Mutating a minibinder against a DUF3304 protein

The target is a DUF3304 domain-containing protein from Oxalobacteraceae.

Target sequence: MKNWNHVTGSEKNGSGLQDRRGMLKFLGLGFLMPLAACNQGEGKPREHIVLNAEMFSYIDRPVFDIFFNGEDLGVMNNYGATGTIVGVRIPFGAQTLSWRLDGPRGMPRNGETVNMKNALVIAPGQIPPHIRYVGIHLYPDDTAEVTFSEGVPERTARGEEILAKRKQVDSK

Starting binder: MKEIHYLKTRIKEFKDGLIEVNLFVVLRTDDDSYAVHFEEFGDKKDVDVEETIKDYFKKLKKILKE

Predicted complex (target, then binder):
């Protein structure tokens, strides 16, 4: 089986029961594409880098229309993650990131576009060698963060703290 | 009753013959909202885009009946 599918389902109104399956990507063959295959431009500085991405949401509601530098990266559940998104183009310089909020019918801010409040600038010299992944992290205060890693991105310490506080509340 | 209020396909082809076929969905009810993401990634010669999207809609239809 050279192809494989996976489906990210949202969890419903949480109980103490197990979460629905998370998104798992890239078990098996064919996903070892060299992403940093080419530095093109004899004498020309690179204007961008291509990395695999994984997004993480630390927001208590689903998000959609997630646009990173104009590329549609899709949707996430509350506190969710996307798994690996292959081949995301990242221009050097100022980054743009926006997402729209969702929730049950009538919830305030449904449909609202959030533009990342913080500045995020990426320069060529800031990306360590051998990086393969960018982690894109969305926070409830309308800020976002990127991380760079050789392996599959992990949640940030800030994100883990948010999740830990949620679990303490949910244990009631 | 679940309502589809967001549905979008994204198909991405790569120069090396790989393809990524996505369906992004957000469902809404009176007391919940949740996202569903269907994705297939593989060699273009092995991925039938039309059948893949049809399969996504079959799965989505099943979710809507739950």
């Amino acid at each position: 089986m050279k192809n494989w599918n996976h489906v990210t389902g949202s969890e419903k109104n949480g109980s103490g029961l197990q979460d629905r399956r998370g998104m798992l990507k890239f078990l098996g063959l064919g996903f070892l594409m060299p992403l940093a295959a080419c530095n093109q431009g004899e004498g020309k500085p690179r204007e961008h880098i291509v990395l695999n991405a994984e997004m993480f949401s630390y927001i208590d509601r689903p998000v959609f229309d997630i646009f990173f530098n104009g590329e549609d990266l899709g949707v996430m559940n509350n506190y969710g993650a996307t798994g690996t998104i292959v081949g995301v183009r990242i221009p050097f310089g100022a980054q743009t990131l926006s997402w729209r909020l969702d929730g049950p019918r009538g919830m305030p801010r449904n449909g609202e576009t959030v533009n990342m409040k913080n500045a995020l600038v990426i320069a060529p010299g800031q990306i360590p060698p051998h990086i393969r992944y960018v982690g894109i992290h969305l926070y409830p205060d309308d800020t976002a963060e990127v991380t760079f890693s050789e392996g599959v991105p992990e949640r940030t310490a800030r994100g883990e703290e948010i999740l830990a506080k949620r679990k303490q509340v949910d244990s009631k | 009753m679940k309502e589809i209020h967001y549905l979008k396909t994204r198909i991405k082809e790569f120069k090396d013959g790989l393809i990524e076929v996505n369906l992004f969905v957000v469902l809404r009810t009176d007391d919940d909202s949740y996202a569903v993401h269907f994705e297939e990634f593989g060699d273009k010669k092995d991925v039938d885009v039309e059948e893949t999207i049809k399969d996504y809609f079959k799965k989505l239809k099943k979710i809507l009946k739950e």

Every structure and effect on binding described here is a computed estimate, not a measurement.

Binder Asp43, on strand 3, makes no lasting contact with the target. Can p.Asp43Glu be regarded as beneficial?

Prediction: No, it is inconsequential, and the starting binder remains the working design. The longer acid finds no partner either, and the pose shifts, costing binder Glu20 its hydrogen bond to the backbone of target Val86.

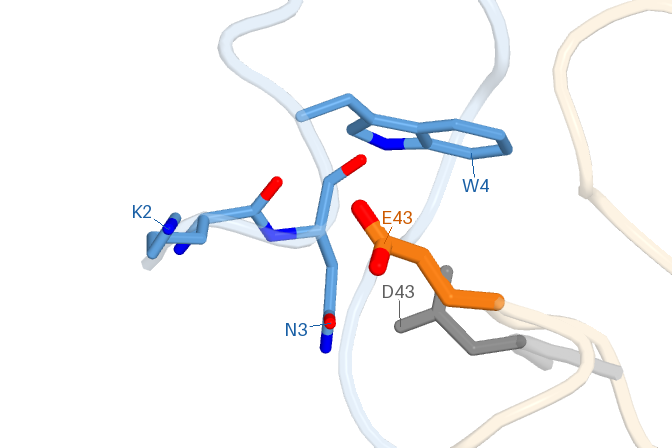
Mutation p.Asp43Glu near target Lys2, Asn3 and Trp4, with the old side chain gray, the new orange and target residues blue. In every panel, a dashed line is a polar contact in that particular model; the text counts only contacts that most of the models share.

Binder Asp16, in a loop, also lacks a steady partner. In brief, what is the expected effect of p.Asp16Lys?

Prediction: Essentially none, so Asp16 stays. Binder Arg10 settles against target Asp72 and the same Glu20 bond is lost, but Lys16 remains unengaged, probably why reversing the charge matters little.

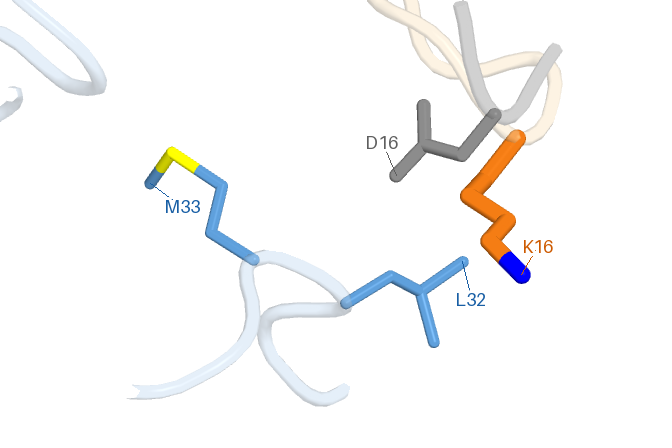
Mutation p.Asp16Lys with target Leu32 and Met33.

Binder Leu18, on strand 2, has no consistent target contact. Should p.Leu18Glu be avoided?

Prediction: Not necessarily; it looks neutral, though it is not kept. Glutamate engages the target no more than leucine does.

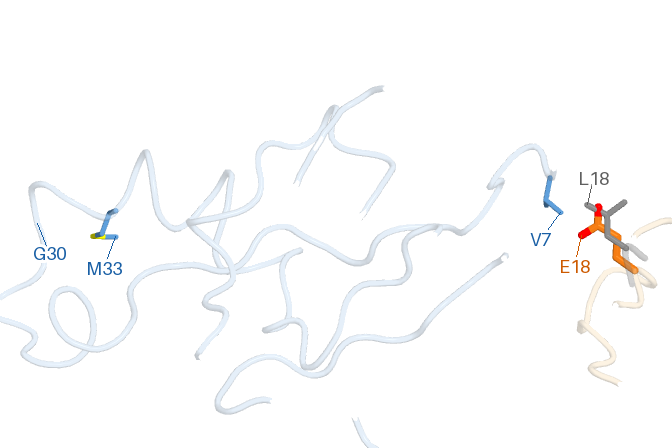
Mutation p.Leu18Glu with target Val7, Gly30 and Met33.

Binder Arg10, on strand 1, forms a salt bridge with target Glu71 and hydrogen-bonds to the Asp72 backbone. On strand 3, binder Ala35 nestles against target Val75, Met76 and Asn77, while binder Glu39 grazes target Thr84. Binder loop residue Asp31 brushes target Pro104. If the binder carried p.Arg10Tyr, p.Asp31Lys, p.Ala35Tyr and p.Glu39Arg, would binding get stronger?

Prediction: No, it would weaken greatly, and the set is discarded. No reliable placement emerges. A lost salt bridge or crowding at position 35 could be responsible, but this trial cannot separate the mutations.

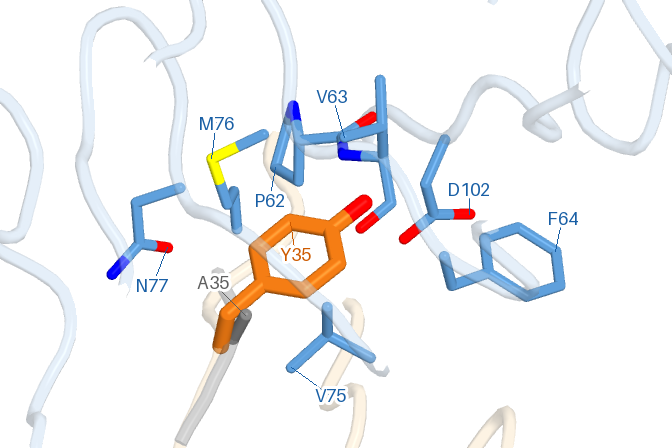
Mutation p.Ala35Tyr, overlaid on the earlier pose, with target Val75, Met76 and Asn77.

Binder Phe14, on strand 1, rests against target Val86. Would p.Phe14Leu compromise the binder's hold?

Prediction: Unlikely; the hold probably stays the same, and Phe14 is retained. Leucine still covers Val86, suggesting that this hydrophobic contact needs no aromatic ring.

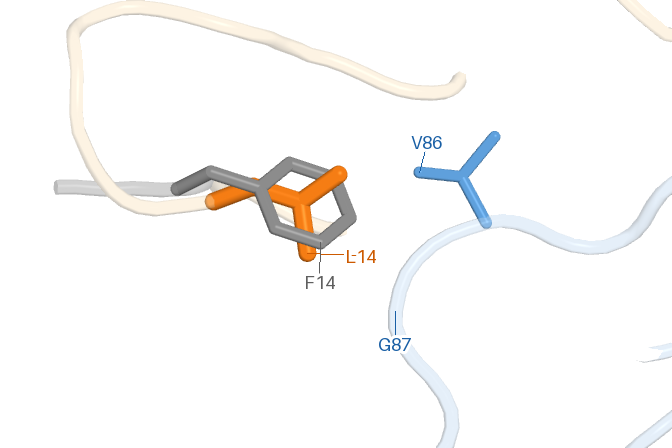
Mutation p.Phe14Leu with target Val86 and Gly87.

Binder Glu3, on strand 1, only just reaches target Arg105. Would p.Glu3Asp make the binder better?

Prediction: Probably not; it looks unchanged, so Glu3 stays. Aspartate does form a salt bridge with Arg105, but the cost of shedding water may offset that attraction.

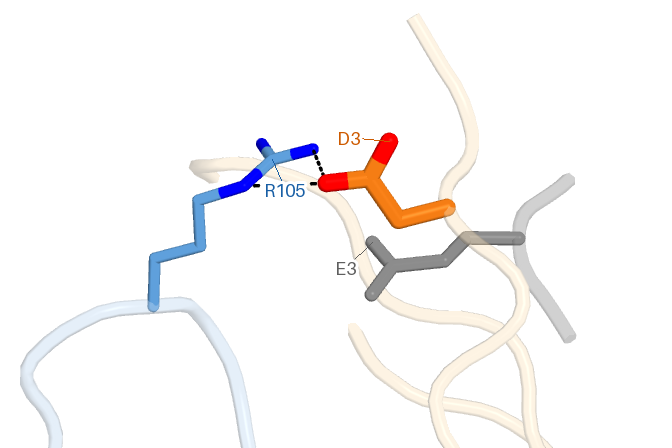
Mutation p.Glu3Asp with target Arg105.

Binder Lys12, on strand 1, pairs with target Glu71 and hydrogen-bonds to the target backbone at Val86 and Gly87, while binder Phe14 covers Val86. On strand 2, binder Phe24 lies over target Gly74 and Val75, and binder Leu27 skims target Asp102. Can p.Lys12Arg, p.Phe14Met, p.Phe24Ile and p.Leu27Lys together be considered beneficial?

Prediction: No, they are severely detrimental and are dropped. The binder can no longer be placed with confidence. Arginine may fit the lysine site poorly, or isoleucine may be a poor substitute for a flat ring over glycine; neither is tested alone.

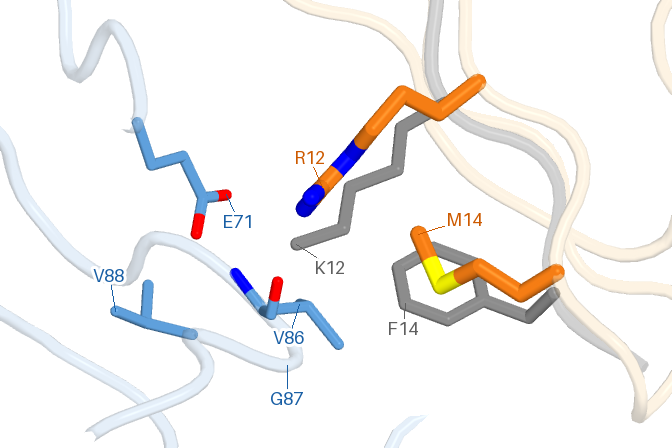
Mutations p.Lys12Arg and p.Phe14Met, overlaid on the earlier pose, with target Glu71, Val86 and Gly87.

Binder loop residue Asp32 grazes target Pro104. Along the binder's strand 3, Ala35 meets target Val75 through Asn77, Phe38 has no steady partner, and Phe41 leans on target Val86. What should we expect from p.Asp32Pro, p.Ala35Met, p.Phe38Ile and p.Phe41Leu?

Prediction: Greatly diminished binding, so the working design stands. The bound arrangement becomes uncertain. Proline could strain the loop, or methionine could overfill the alanine site, though no single mutation can be blamed.

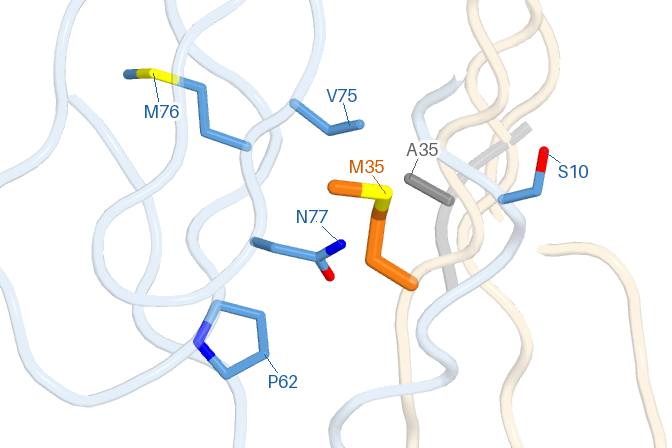
Mutation p.Ala35Met with target Pro62, Val75, Met76 and Asn77.

Besides its close packing, binder Ala35 makes a backbone hydrogen bond to target Asn77. Should p.Ala35Asn on its own be avoided?

Prediction: Yes, binding drops sharply, and alanine stays. No trustworthy pose remains. The site seems too snug for a larger, polar side chain, and crowding would also fit the losses with the tyrosine and methionine combinations.

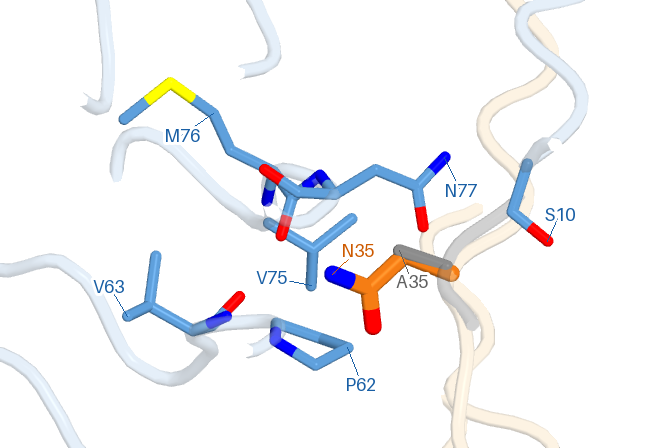
Mutation p.Ala35Asn, overlaid on the earlier pose, with target Val75, Met76 and Asn77.

Binder Arg28, on strand 2, engages a target loop, forming a salt bridge with Asp102, bonding to the Gly103 backbone and lying along Pro104 and Arg105. With p.Arg28His, would binding get stronger?

Prediction: No, it would stay about the same, so Arg28 remains. Histidine touches and hydrogen-bonds to Asp102 alone, while binder Val26 loses contact with that residue. Keeping a polar link to Asp102 may be enough.

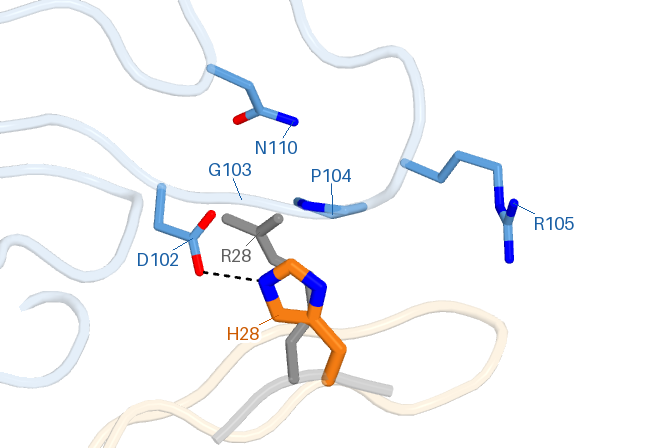
Mutation p.Arg28His with target Asp102 through Arg105.

Binder His37, on strand 3, shares a backbone-to-backbone hydrogen bond with target Thr8. Would p.His37Asn loosen the binder's hold?

Prediction: Unlikely; the hold would probably tighten, and the mutation joins the working design. Asn37 only brushes target Val75 and Thr82, but the pose shifts and binder Glu20 comes to rest against target Val86. The benefit may therefore be indirect.

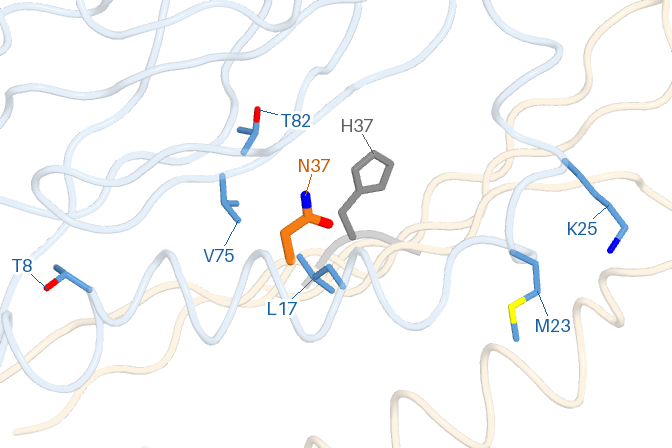
Mutation p.His37Asn with target Thr8, Val75 and Thr82.

Binder Asp46 sits in a loop without a regular target partner. Would p.Asp46Trp make the binder better?

Prediction: Probably not; it looks unchanged and is not adopted. The large ring apparently has no target surface within reach.

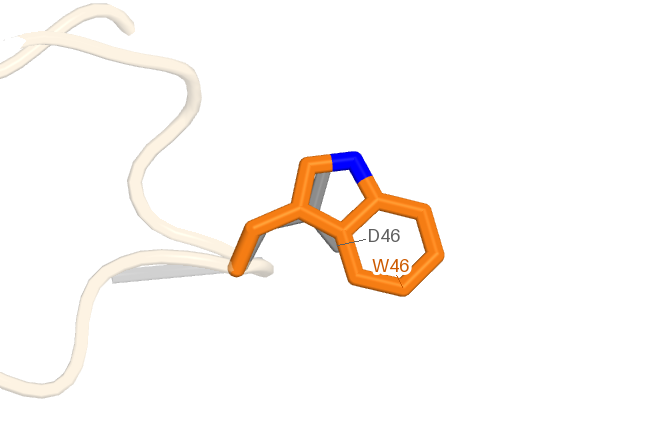
Mutation p.Asp46Trp, with the old binder overlaid on the new pose and no target residue close enough to draw.

Binder Lys12 links target Glu71 with the target backbone at Val86 and Gly87. Can p.Lys12Thr be regarded as beneficial?

Prediction: No, it is highly detrimental, and lysine stays. Threonine holds no lasting contact, binder Arg10 loses its salt bridge to Glu71, and binder Glu20 lets go of Val86. Lysine's reach and charge appear to organize this whole patch.

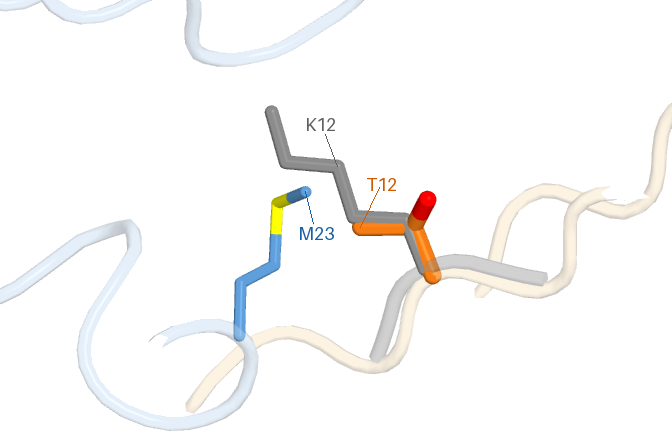
Mutation p.Lys12Thr with target Met23, the old binder overlaid on the new pose.

Consider that same lysine, with its salt bridge and hydrogen bonds. What is the expected effect of p.Lys12Val?

Prediction: Much weaker binding, so it too is rejected. Valine instead meets target Lys25, and binder Arg10 loses its bond to the backbone of target Asp72. Polar or hydrophobic, a short uncharged side chain seems unable to replace lysine.

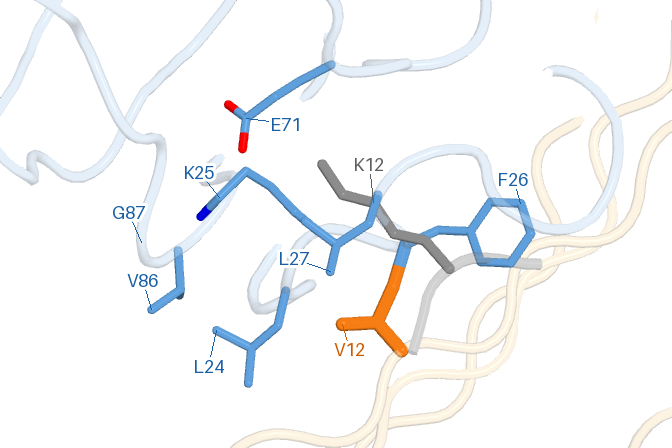
Mutation p.Lys12Val with target Lys25, Glu71, Val86 and Gly87.

In the working design, Glu3 and loop residue Asp30 both form salt bridges with target Arg105. Binder Lys12 holds target Glu71, and binder Phe41 contacts target Phe26 and Val86. Should combining p.Glu3Arg, p.Lys12Gly, p.Asp30His and p.Phe41Trp be avoided?

Prediction: Yes, binding falls steeply, and none is kept. There is no dependable pose to inspect. Losing Lys12 might suffice, given the preceding trials, and removing the acids facing Arg105 could add to the damage.

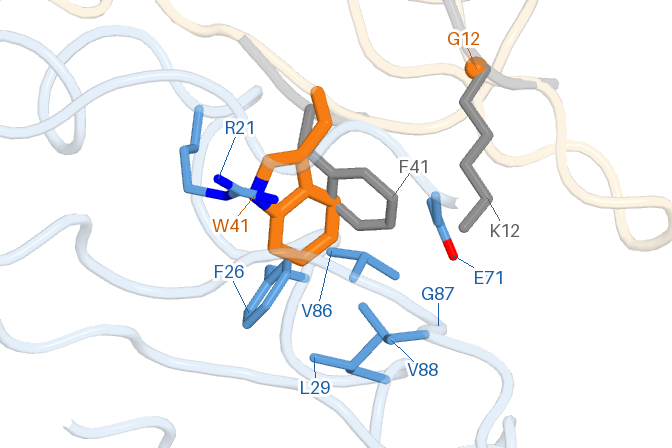
Mutations p.Phe41Trp and p.Lys12Gly, overlaid on the earlier pose, with target Phe26, Glu71 and Val86.

Binder Val36, on strand 3, makes glancing contact with target Val75. If the binder carried p.Val36Tyr, would binding get stronger?

Prediction: Yes, it would, and Tyr36 joins Asn37 in the working design. Tyrosine still only grazes Val75. Binder His5 gains packing against target Asp102, while binder Phe24 leaves target Leu73. These contacts do not clearly explain the gain.

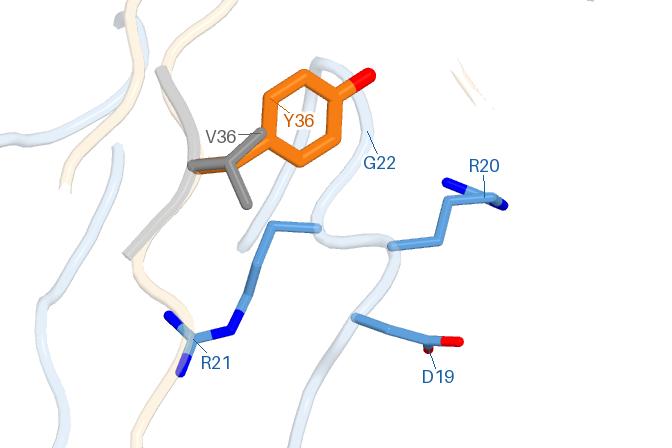
Mutation p.Val36Tyr with target Asp19 through Gly22.

Binder Val26, on strand 2, sits against target Phe64, Val75 and Asp102. Binder Glu39 skims target Leu17, Thr82 and Thr84, binder Phe41 covers target Val86, and Lys59 on the binder's helix has no steady partner. Would p.Val26Leu, p.Glu39Val, p.Phe41Leu and p.Lys59Glu compromise the hold?

Prediction: Unlikely; it would probably tighten, and all four are carried forward. Both leucines keep their predecessors' partners, while Val39 and Glu59 stay unengaged. Binder Ser33 gains packing against target Pro104, and binder His5 and Tyr6 lose some packing. Leu26 may fill its largely hydrophobic site better, but the credit belongs to the group.

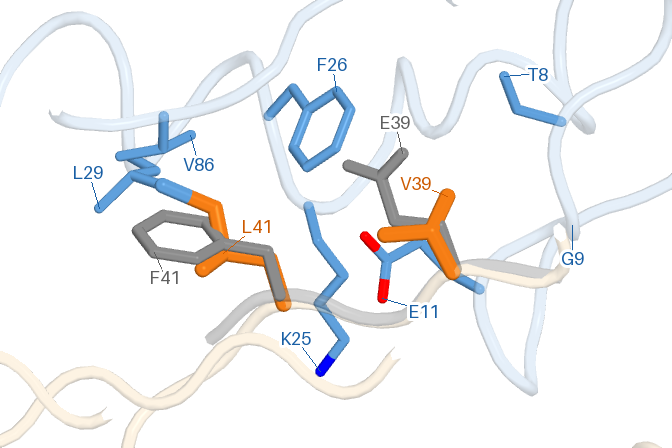
Mutations p.Glu39Val and p.Phe41Leu with target Thr8, Phe26 and Val86, the old binder overlaid on the new pose.

Binder Leu41 now rests on target Val86. Would p.Leu41His make the binder better?

Prediction: Probably not; it looks unchanged, so leucine stays. Histidine also lies against Val86, as does binder Glu20 in the shifted pose, suggesting that this contact tolerates some polarity.

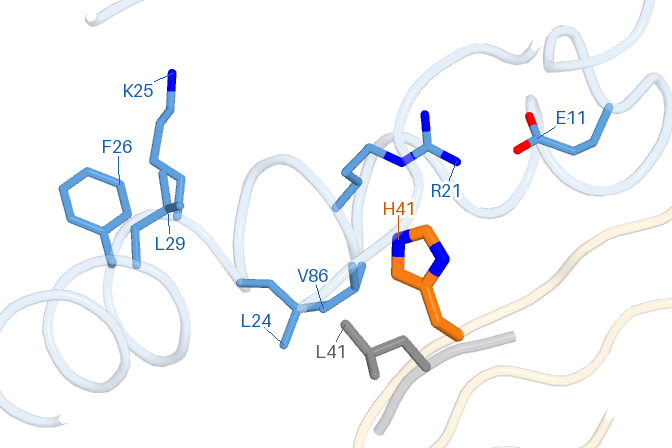
Mutation p.Leu41His with target Lys25, Phe26 and Val86.

The best design overall carries p.Val26Leu, p.Val36Tyr, p.His37Asn, p.Glu39Val, p.Phe41Leu and p.Lys59Glu. It is predicted to bind far better than the start, through a confidently modelled interface in which binder Tyr36 lies against target Asn5.

Final binder: MKEIHYLKTRIKEFKDGLIEVNLFVLLRTDDDSYAYNFVELGDKKDVDVEETIKDYFKELKKILKE

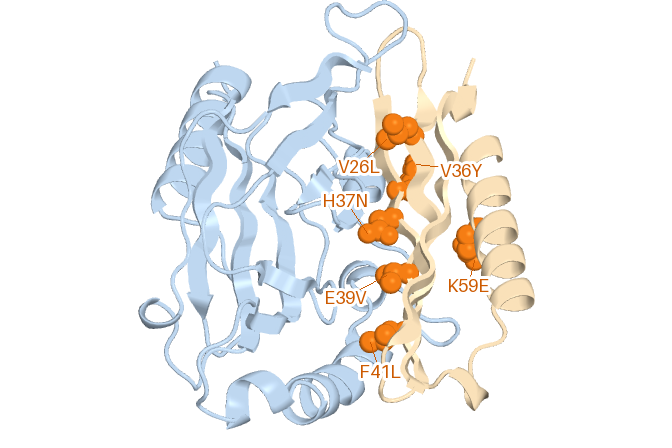
The final complex, target pale blue and binder pale orange, with side chains that differ from the start as orange spheres.

What, then, does this target want? The predictions most clearly favor a long, positive lysine at binder position 12, reaching target Glu71 and the Gly87 backbone, and a small alanine at 35 against target Val75 through Asn77. Less directly tested are the binder's basic Lys8 and Arg10 facing target Asp72 and Glu71, its acids at 3 and 30 facing target Arg105, and its Tyr6, Phe24 and Leu26 covering the hydrophobic surface around target Phe64 and Val75.

The predictions also favor Tyr36 and Asn37 in the binder, for less certain reasons. They allow phenylalanine or leucine at 14 and leucine or histidine at 41 beside target Val86, and arginine or histidine at 28 beside target Asp102. Single mutations at unengaged positions bring no expected gain, and the changes most clearly disfavored are a short, uncharged residue at 12 and a bulkier one at 35.